Substitutions in a nanobody designed against a DUF5615 protein

The target is a DUF5615 domain-containing protein from the Terrabacteria group.

Target sequence: MRLLLDAHFDPAVARTLRERGHDVMAAVDLGPEVYQASDAELLEFAAAESRALVTRNVRDFVLLHAEWLAQERSHAGIILVHTRTIPQGERGAEIRALERLLRKPPAVDLADSVIWLRP

Starting nanobody, numbered sequentially along the chain: QVQLVESGGGLVQPGGSLRLSCAASGIISDTVLPGWYRQAPGKQRELVARSFDDGDTYYADSVKGRFTISRDNDKSTVYLQMNSLKPEDTAVYYCNILWLDDETGFLLASWGQGTQVTVSS

Modelled complex:
């Protein structure tokens, strides 16, 4: 499983996961073309790289997912992070939850799917 | 088994009002994001409204200020109040509920069968 963290994530989260052997990139490390991209452009980039997109922006990415399904466009998965269960800025909690998912991924492919990250 | 049943459609004059209802059964989830789509003849299905679990809402620009999505969690029912109806609102309206499968973590979608709304000029 390959991940892209949106610009709201501290790149240290991605760096720690990479140091532990996981394929995780942060948008903020990929230059302004990526981290300043619109939500649609970011999902396009993630899809082209076969990366599931990790985001806290539930509203905009639920809407974008629905739009892509209506247009028969494909993505490699969207992983929603709920601030009530994994508070923003709690890097340890973010790392633990993402690593748990990476070590035991769903049996089904995340393509064209939306999942909620479990704490 | 999840079932969504819409009601409340019909024929109405321009400027009139309708309230659509979507009775949901079989959804067991802490996270439920109800929505309404519509599809006019010869057009693609479009999202009209969606309610989010933080109280936020989405409305298509064409219906803002005229349509209101709401829910009654005790009755497991989603509503779309449609006011100031225009001929352009004529479509089949579909209830669509996104909900979290607590066991898998997947956000699943369930659809109703649709209810016709006709606004005659």
């Amino acid at each position: 499983m390959r991940l892209l963290l949106d610009a709201h994530f501290d790149p240290a989260v991605a760096r720690t996961l990479r140091e532990r052997g996981h394929d995780v990139m942060a948008a903020v490390d990929l230059g302004p073309e990526v981290y300043q991209a619109s939500d649609a452009e970011l999902l396009e980039f993630a899809a082209a790289e076969s990366r599931a997109l990790v985001t806290r922006n539930v509203r905009d990415f639920v809407l974008l997912h629905a739009e892509w399904l209506a247009q028969e466009r494909s993505h490699a998965g969207i992983i929603l992070v709920h601030t009530r269960t994994i508070p923003q800025g709690e890097r340890g909690a973010e790392i633990r939850a993402l690593e748990r998912l990476l070590r035991k991924p769903p049996a089904v492919d995340l393509a064209d799917s939306v999942i909620w990250l479990r704490p | 088994q999840v079932q969504l049943v819409e009601s409340g459609g019909g024929l109405v004059q321009p400027g009139g009002s309708l309230r659509l209802s979507c009775a949901a059964s079989g959804i067991i989830s802490d996270t439920v994001l109800p929505g309404w789509y519509r599809q006019a003849p010869g057009k693609q299905r479009e999202l009209v409204a969606r309610s989010f679990d933080d109280g936020d809402t989405y409305y298509a620009d064409s219906v803002k200020g005229r349509f209101t999505i709401s829910r009654d969690n005790d009755k497991s029912t989603v509503y779309l109040q449609m006011n100031s109806l225009k001929p352009e609102d004529t479509a089949v309206y579909y209830c669509n509920i996104l909900w979290l499968d607590d066991e898998t973590g997947f956000l699943l979608a369930s659809w109703g069968q649709g209810t016709q709304v006709t606004v005659s000029s």

All structures and outcomes described here are computed, and none comes from experiment.

The first round makes the binder substitutions Thr31Val, Tyr58Asp and Asp102Arg. For this variant, we would expect weaker binding than for the starting design, which remains the running best. Position 31 in CDR1 loses its faint contact with target Trp116, position 58 in CDR2 leaves target Leu63, and position 102 in CDR3 gives up a backbone hydrogen bond to target Arg118. The binder shifts, finding other contacts with Leu63 and Arg59 but losing its salt bridge to target Arg84. Charge beside a leucine and arginine facing arginine are both plausible penalties.

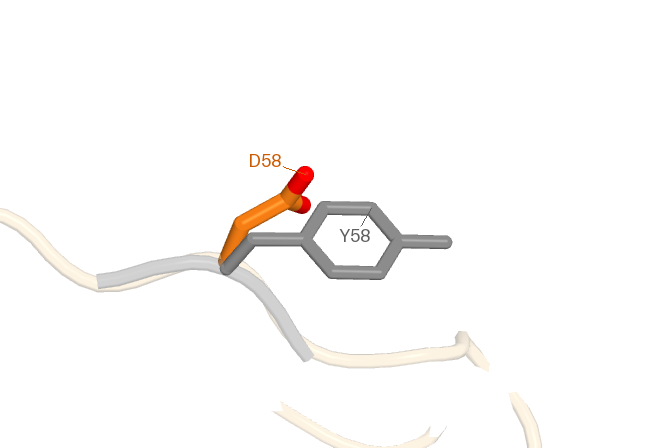
Tyr58Asp, with the old binder laid onto the new pose, the old side chain gray and the new one orange; target residues, blue in the close-ups, are too distant to be drawn here. Dashes in these pictures mark polar contacts in a single prediction; the discussion ignores those that don't recur across predictions.

Round two tests Phe52Trp in CDR2, and the likely result is much worse binding. Phe52 rests against Arg59, Val62 and Leu63 on a target helix, whereas the variant cannot be placed reliably. The larger indole may not fit there.

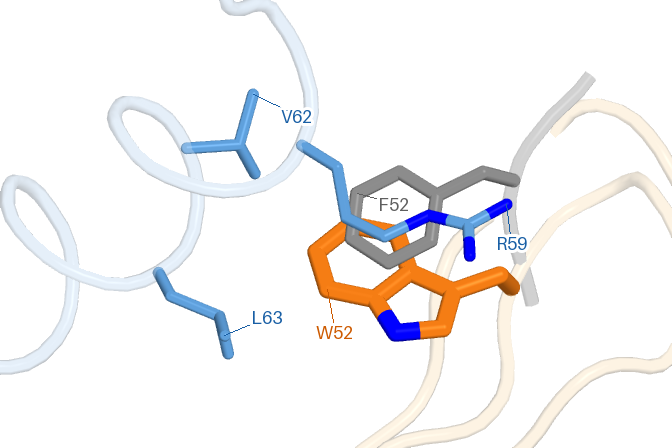
Phe52Trp with target Arg59, Val62 and Leu63.

With Asp53Gly, Asp102Leu and Phe106Lys in round three, the modelled binder underperforms the running best. Asp53 in CDR2 ordinarily forms a hydrogen bond to target His82 and the salt bridge to Arg84, Asp102 bonds to Arg118, and Phe106 in CDR3 lies among target Pro106, Val108, Leu110, Ser113 and Ile115. No dependable pose emerges. Lysine seems ill suited to that largely nonpolar patch, although its effect is not isolated.

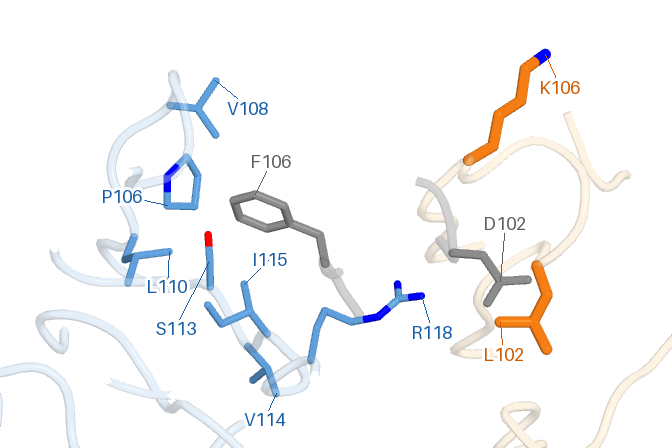
Phe106Lys and Asp102Leu laid onto the earlier pose, with target Pro106, Val108, Leu110, Ser113, Val114, Ile115 and Arg118.

For Phe52Tyr, in round four, we would expect binding far weaker than the running best's. Only a hydroxyl is added, yet the placement again becomes uncertain. Together with the tryptophan result, this suggests that the site at target Arg59, Val62 and Leu63 tolerates little extra size or polarity.

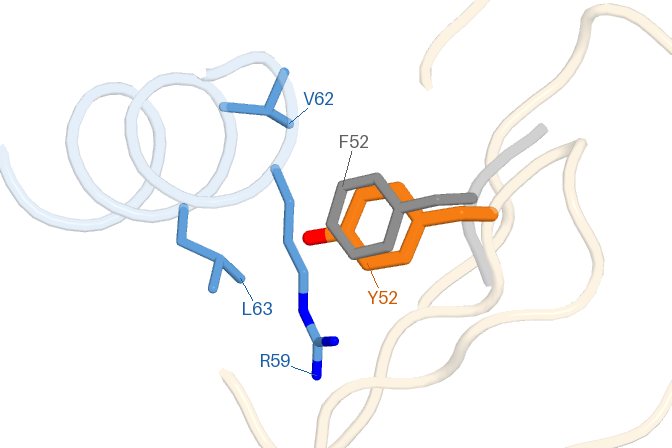
Phe52Tyr with target Arg59, Val62 and Leu63.

Round five combines Thr31Val, Leu33Phe and Asp56Glu, and the prediction is better binding. In CDR1, Thr31 only grazes target Trp116 and Leu33 only grazes target Val62. Their replacements both lie against Trp116, and Phe33 also reaches target Val58. In CDR2, Glu56 rests along target Arg59 without the salt bridge of Asp56. Better nonpolar cover of the tryptophan may explain the gain. All three substitutions pass into the new running best.

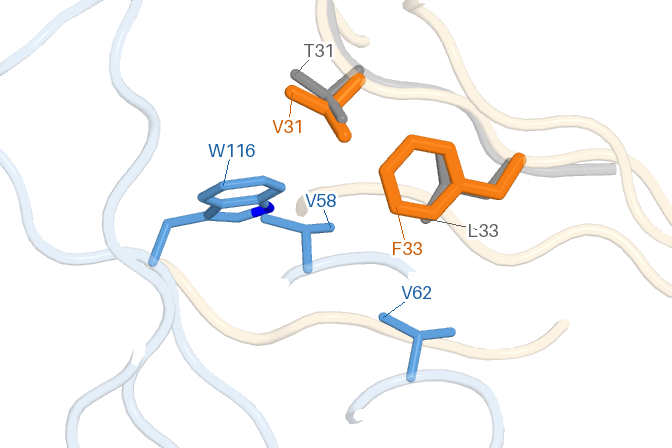
Leu33Phe and Thr31Val with target Val58, Val62 and Trp116.

With Val31Thr, Phe33Ile and Glu56Asp in round six, the binder is predicted to fall far short of the running best. Thr31 retains only a trace of contact with target Trp116, and Ile33 holds neither Val58 nor Trp116. Asp56 restores the salt bridge to target Arg59, which apparently cannot offset the lost CDR1 packing.

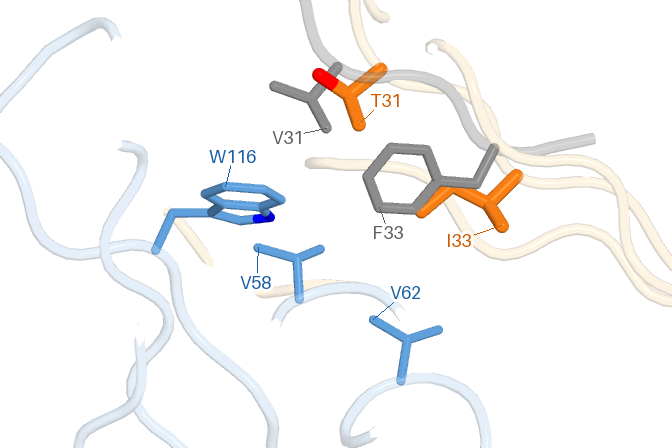
Phe33Ile and Val31Thr with target Val58, Val62 and Trp116.

Round seven introduces Tyr58Phe, Gly105Leu and Phe106Tyr, for which we would expect weaker binding. Phe58 still meets target Leu63. In CDR3, Leu105 keeps the backbone hydrogen bond to target Trp116 and adds contact with Arg118, while Tyr106 bonds to the backbone of target Val108 but loses Leu110. Binder Asp54 gains a salt bridge to target Arg59 as Thr57 loses its backbone hydrogen bond there. These mixed changes do not identify a cause.

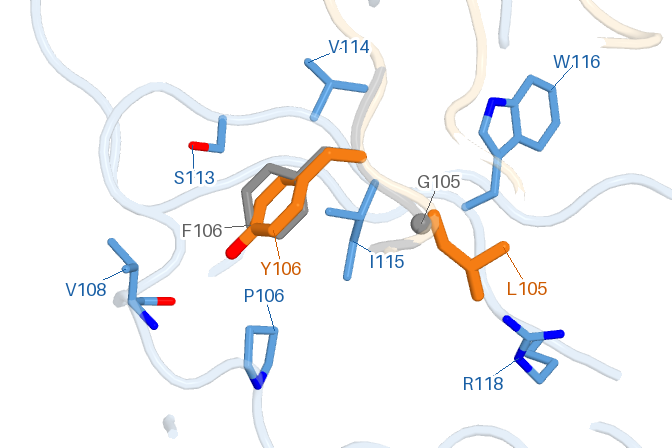
Phe106Tyr and Gly105Leu with target Pro106, Val108, Ser113, Val114, Ile115, Trp116 and Arg118.

Round eight makes Leu98Val in CDR3, and much worse binding is likely. Leu98 has only marginal contact with target Val62, yet the variant has no trustworthy pose. Direct contacts do not explain this; the leucine may support the shape of the loop.

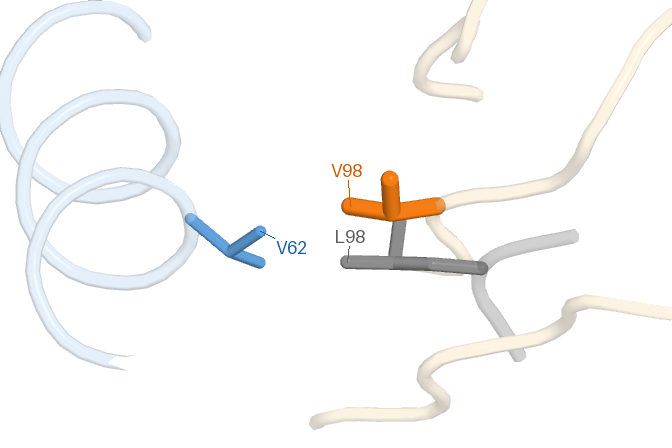
Leu98Val with target Val62.

With Phe33Leu alone, in round nine, the computed binder underperforms the running best. Contact with target Val58 and Trp116 gives way to a light touch on Val62. This reversal isolates position 33 and indicates that the phenylalanine contributes in its own right, probably because its ring spans the gap between the target's helix and strand.

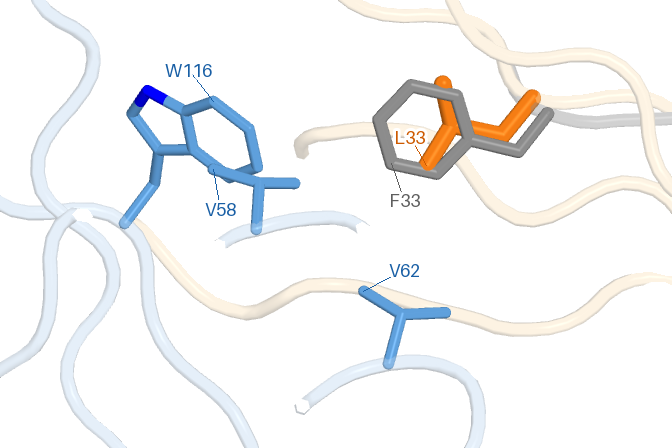
Phe33Leu with target Val58, Val62 and Trp116.

For the round ten variant, carrying Phe33Ser, Phe106Leu and Leu107Gly, we would expect far weaker binding. Ser33 has no lasting contact, and Leu106 keeps only target Pro106 from the broad patch under phenylalanine. Leu107 in CDR3 ordinarily meets target Val114 through both side chain and backbone, but glycine merely brushes the strand. The backbone hydrogen bonds of binder Thr57 and Gly105 also disappear. New contacts with target Val62 and Ala66 seem a poor exchange for so much nonpolar surface.

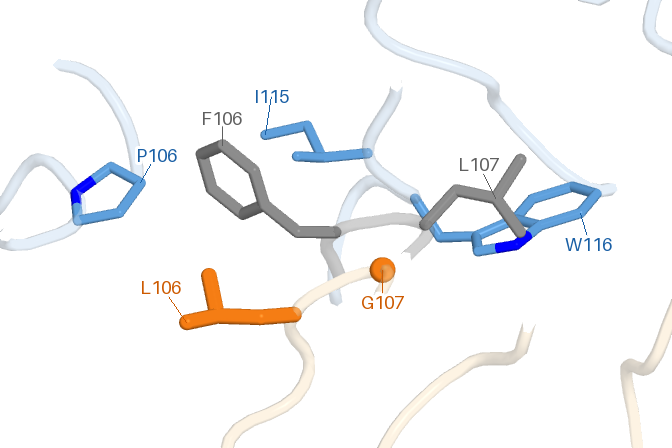
Phe106Leu and Leu107Gly, with the old binder laid onto the new pose, beside target Pro106, Ile115 and Trp116.

Round eleven tests Leu100Val in CDR3, and the prediction is much better binding. Both residues lie against target Trp116, so the contacts do not account for the gain. The shorter, β-branched valine may fit the indole with less crowding or steady the loop. This variant becomes the running best.

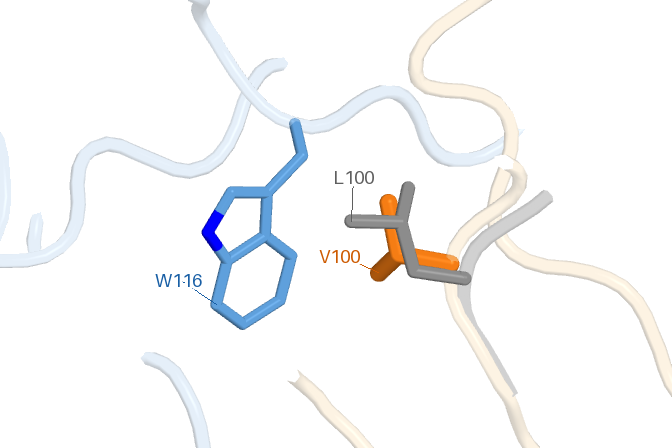
Leu100Val with target Trp116.

With Tyr58Lys in round twelve, the modelled binder falls well below the running best. Lysine still reaches target Leu63, but binder Val31 loses Trp116, Thr57 loses its bond to Arg59, and Phe106 loses Val108. Binder Asp54 and Leu107 gain contacts with Arg59 and Val62, respectively. A flexible, charged chain near target Arg59 may seat CDR2 less well than a ring does.

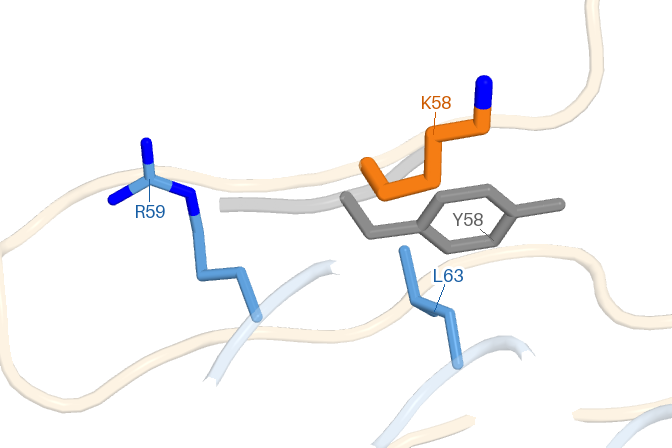
Tyr58Lys with target Arg59 and Leu63.

For Leu98Ile, in round thirteen, we would expect binding far weaker than the running best's. The slight contact with target Val62 persists, while binder Leu107 gains Trp116 and Phe106 loses Val108. Valine and isoleucine both branch at the β-carbon, so their shared outcome suggests that this shape disturbs CDR3 at position 98.

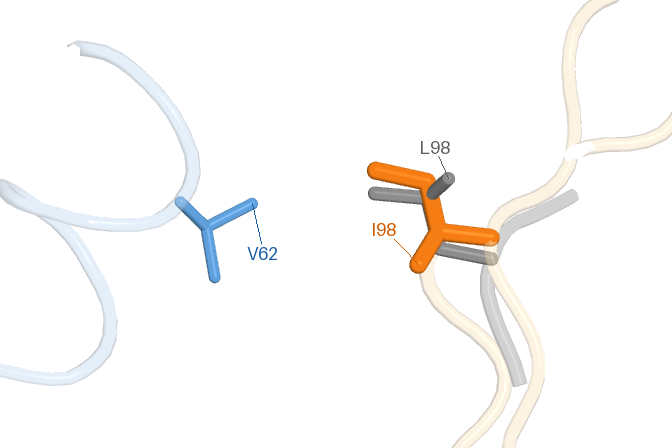
Leu98Ile with target Val62.

Round fourteen combines Asp101Glu, Asp102Asn and Leu107Gln in CDR3, with much worse binding likely. In the running best, Asp101 skims target Arg118, Asp102 bonds to it, and Leu107 sits against target Val114. The variant's position cannot be modelled with confidence. Removing charge near the arginine or placing an amide beside the valine could each contribute.

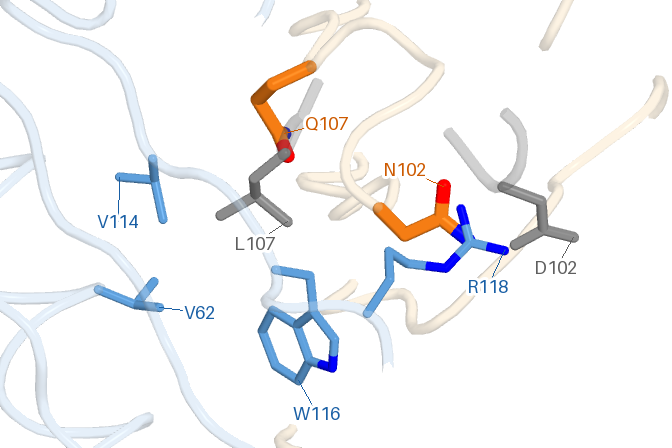
Leu107Gln and Asp102Asn laid onto the earlier pose, with target Val62, Val114, Trp116 and Arg118.

With Glu56Asp, Tyr58Lys and Leu107Ile in round fifteen, the binder is predicted to trail the running best by a wide margin. Asp56 adds a salt bridge to target Arg59, Lys58 still meets Leu63, and Ile107 preserves the contacts with Val114. However, binder Val31 and Phe33 both lose target Trp116, and Asp53 loses His82. Since Tyr58Lys is strongly unfavorable alone, little can be inferred about the other two substitutions.

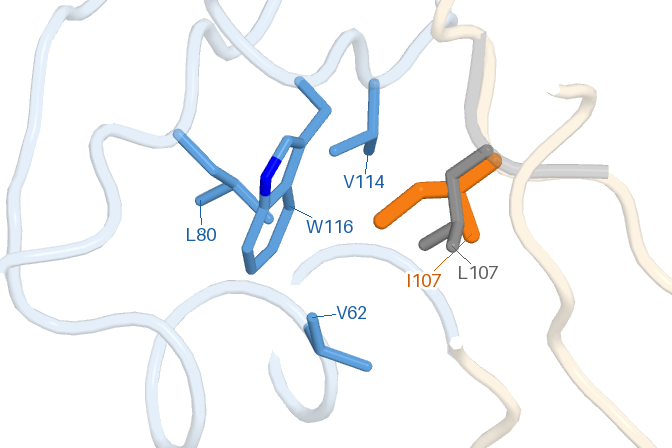
Leu107Ile with target Val62, Leu80, Val114 and Trp116.

Round sixteen makes Asp53Leu in CDR2, for which we would expect stronger binding than the running best's. Aspartate hydrogen-bonds to target His82, whereas leucine lies against both His82 and Trp116. Covering these rings with a nonpolar side chain appears to be worth more than the polar bond. The substitution is carried forward.

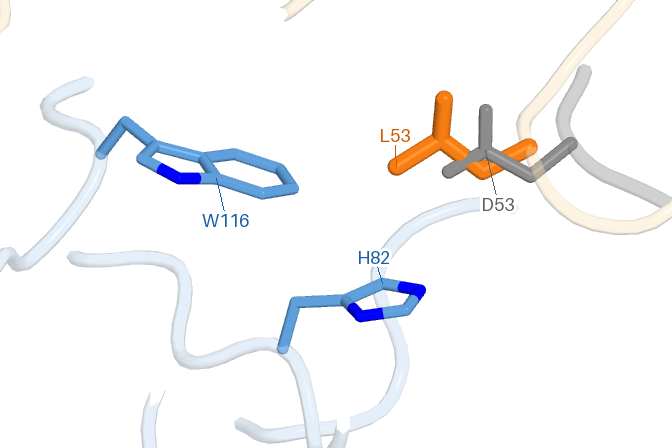
Asp53Leu with target His82 and Trp116.

This variant is the best design overall, differing from the start by Thr31Val, Leu33Phe, Asp53Leu, Asp56Glu and Leu100Val. Its interface is modelled with confidence, and its predicted binding is far stronger than the starting design's.

Final nanobody sequence: QVQLVESGGGLVQPGGSLRLSCAASGIISDVVFPGWYRQAPGKQRELVARSFLDGETYYADSVKGRFTISRDNDKSTVYLQMNSLKPEDTAVYYCNILWVDDETGFLLASWGQGTQVTVSS

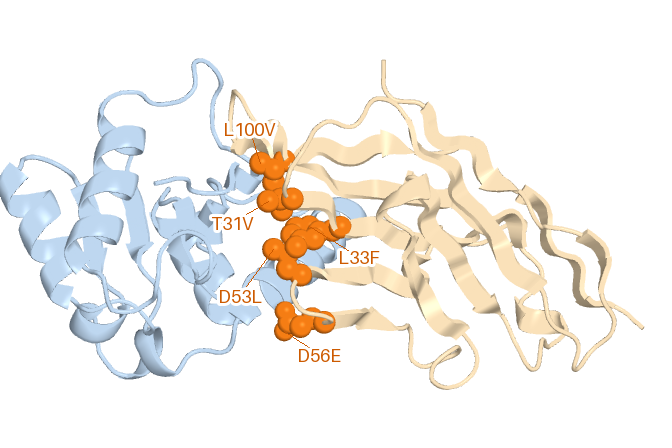
The final complex, with the target pale blue, the binder pale orange and the side chains that differ from the start as orange spheres.

The predictions favor a binder that surrounds target Trp116 with nonpolar side chains: valine at 31 and 100, leucine at 53, and phenylalanine at 33, which also reaches target Val58. Against the target helix bearing Arg59, Val62 and Leu63, they favor Phe52 and Tyr58, accompanied by Glu56 and the backbone hydrogen bond of Thr57. In CDR3, the best design pairs the backbones of Gly105 and Leu107 with target Trp116 and Val114, and sets Phe106 in the patch running from target Pro106 to Ile115. Binder Asp54 and Asp102 form salt bridges with target Arg84 and Arg118, although their individual value is untested.

The predictions disfavor larger or more polar rings at binder position 52, leucine at 33, lysine at 58, and β-branched residues at 98. Variants that replace Phe106 or Leu107 also fare worse, though always alongside other changes. Overall, close nonpolar fit appears to matter more against this target than additional polar bonds.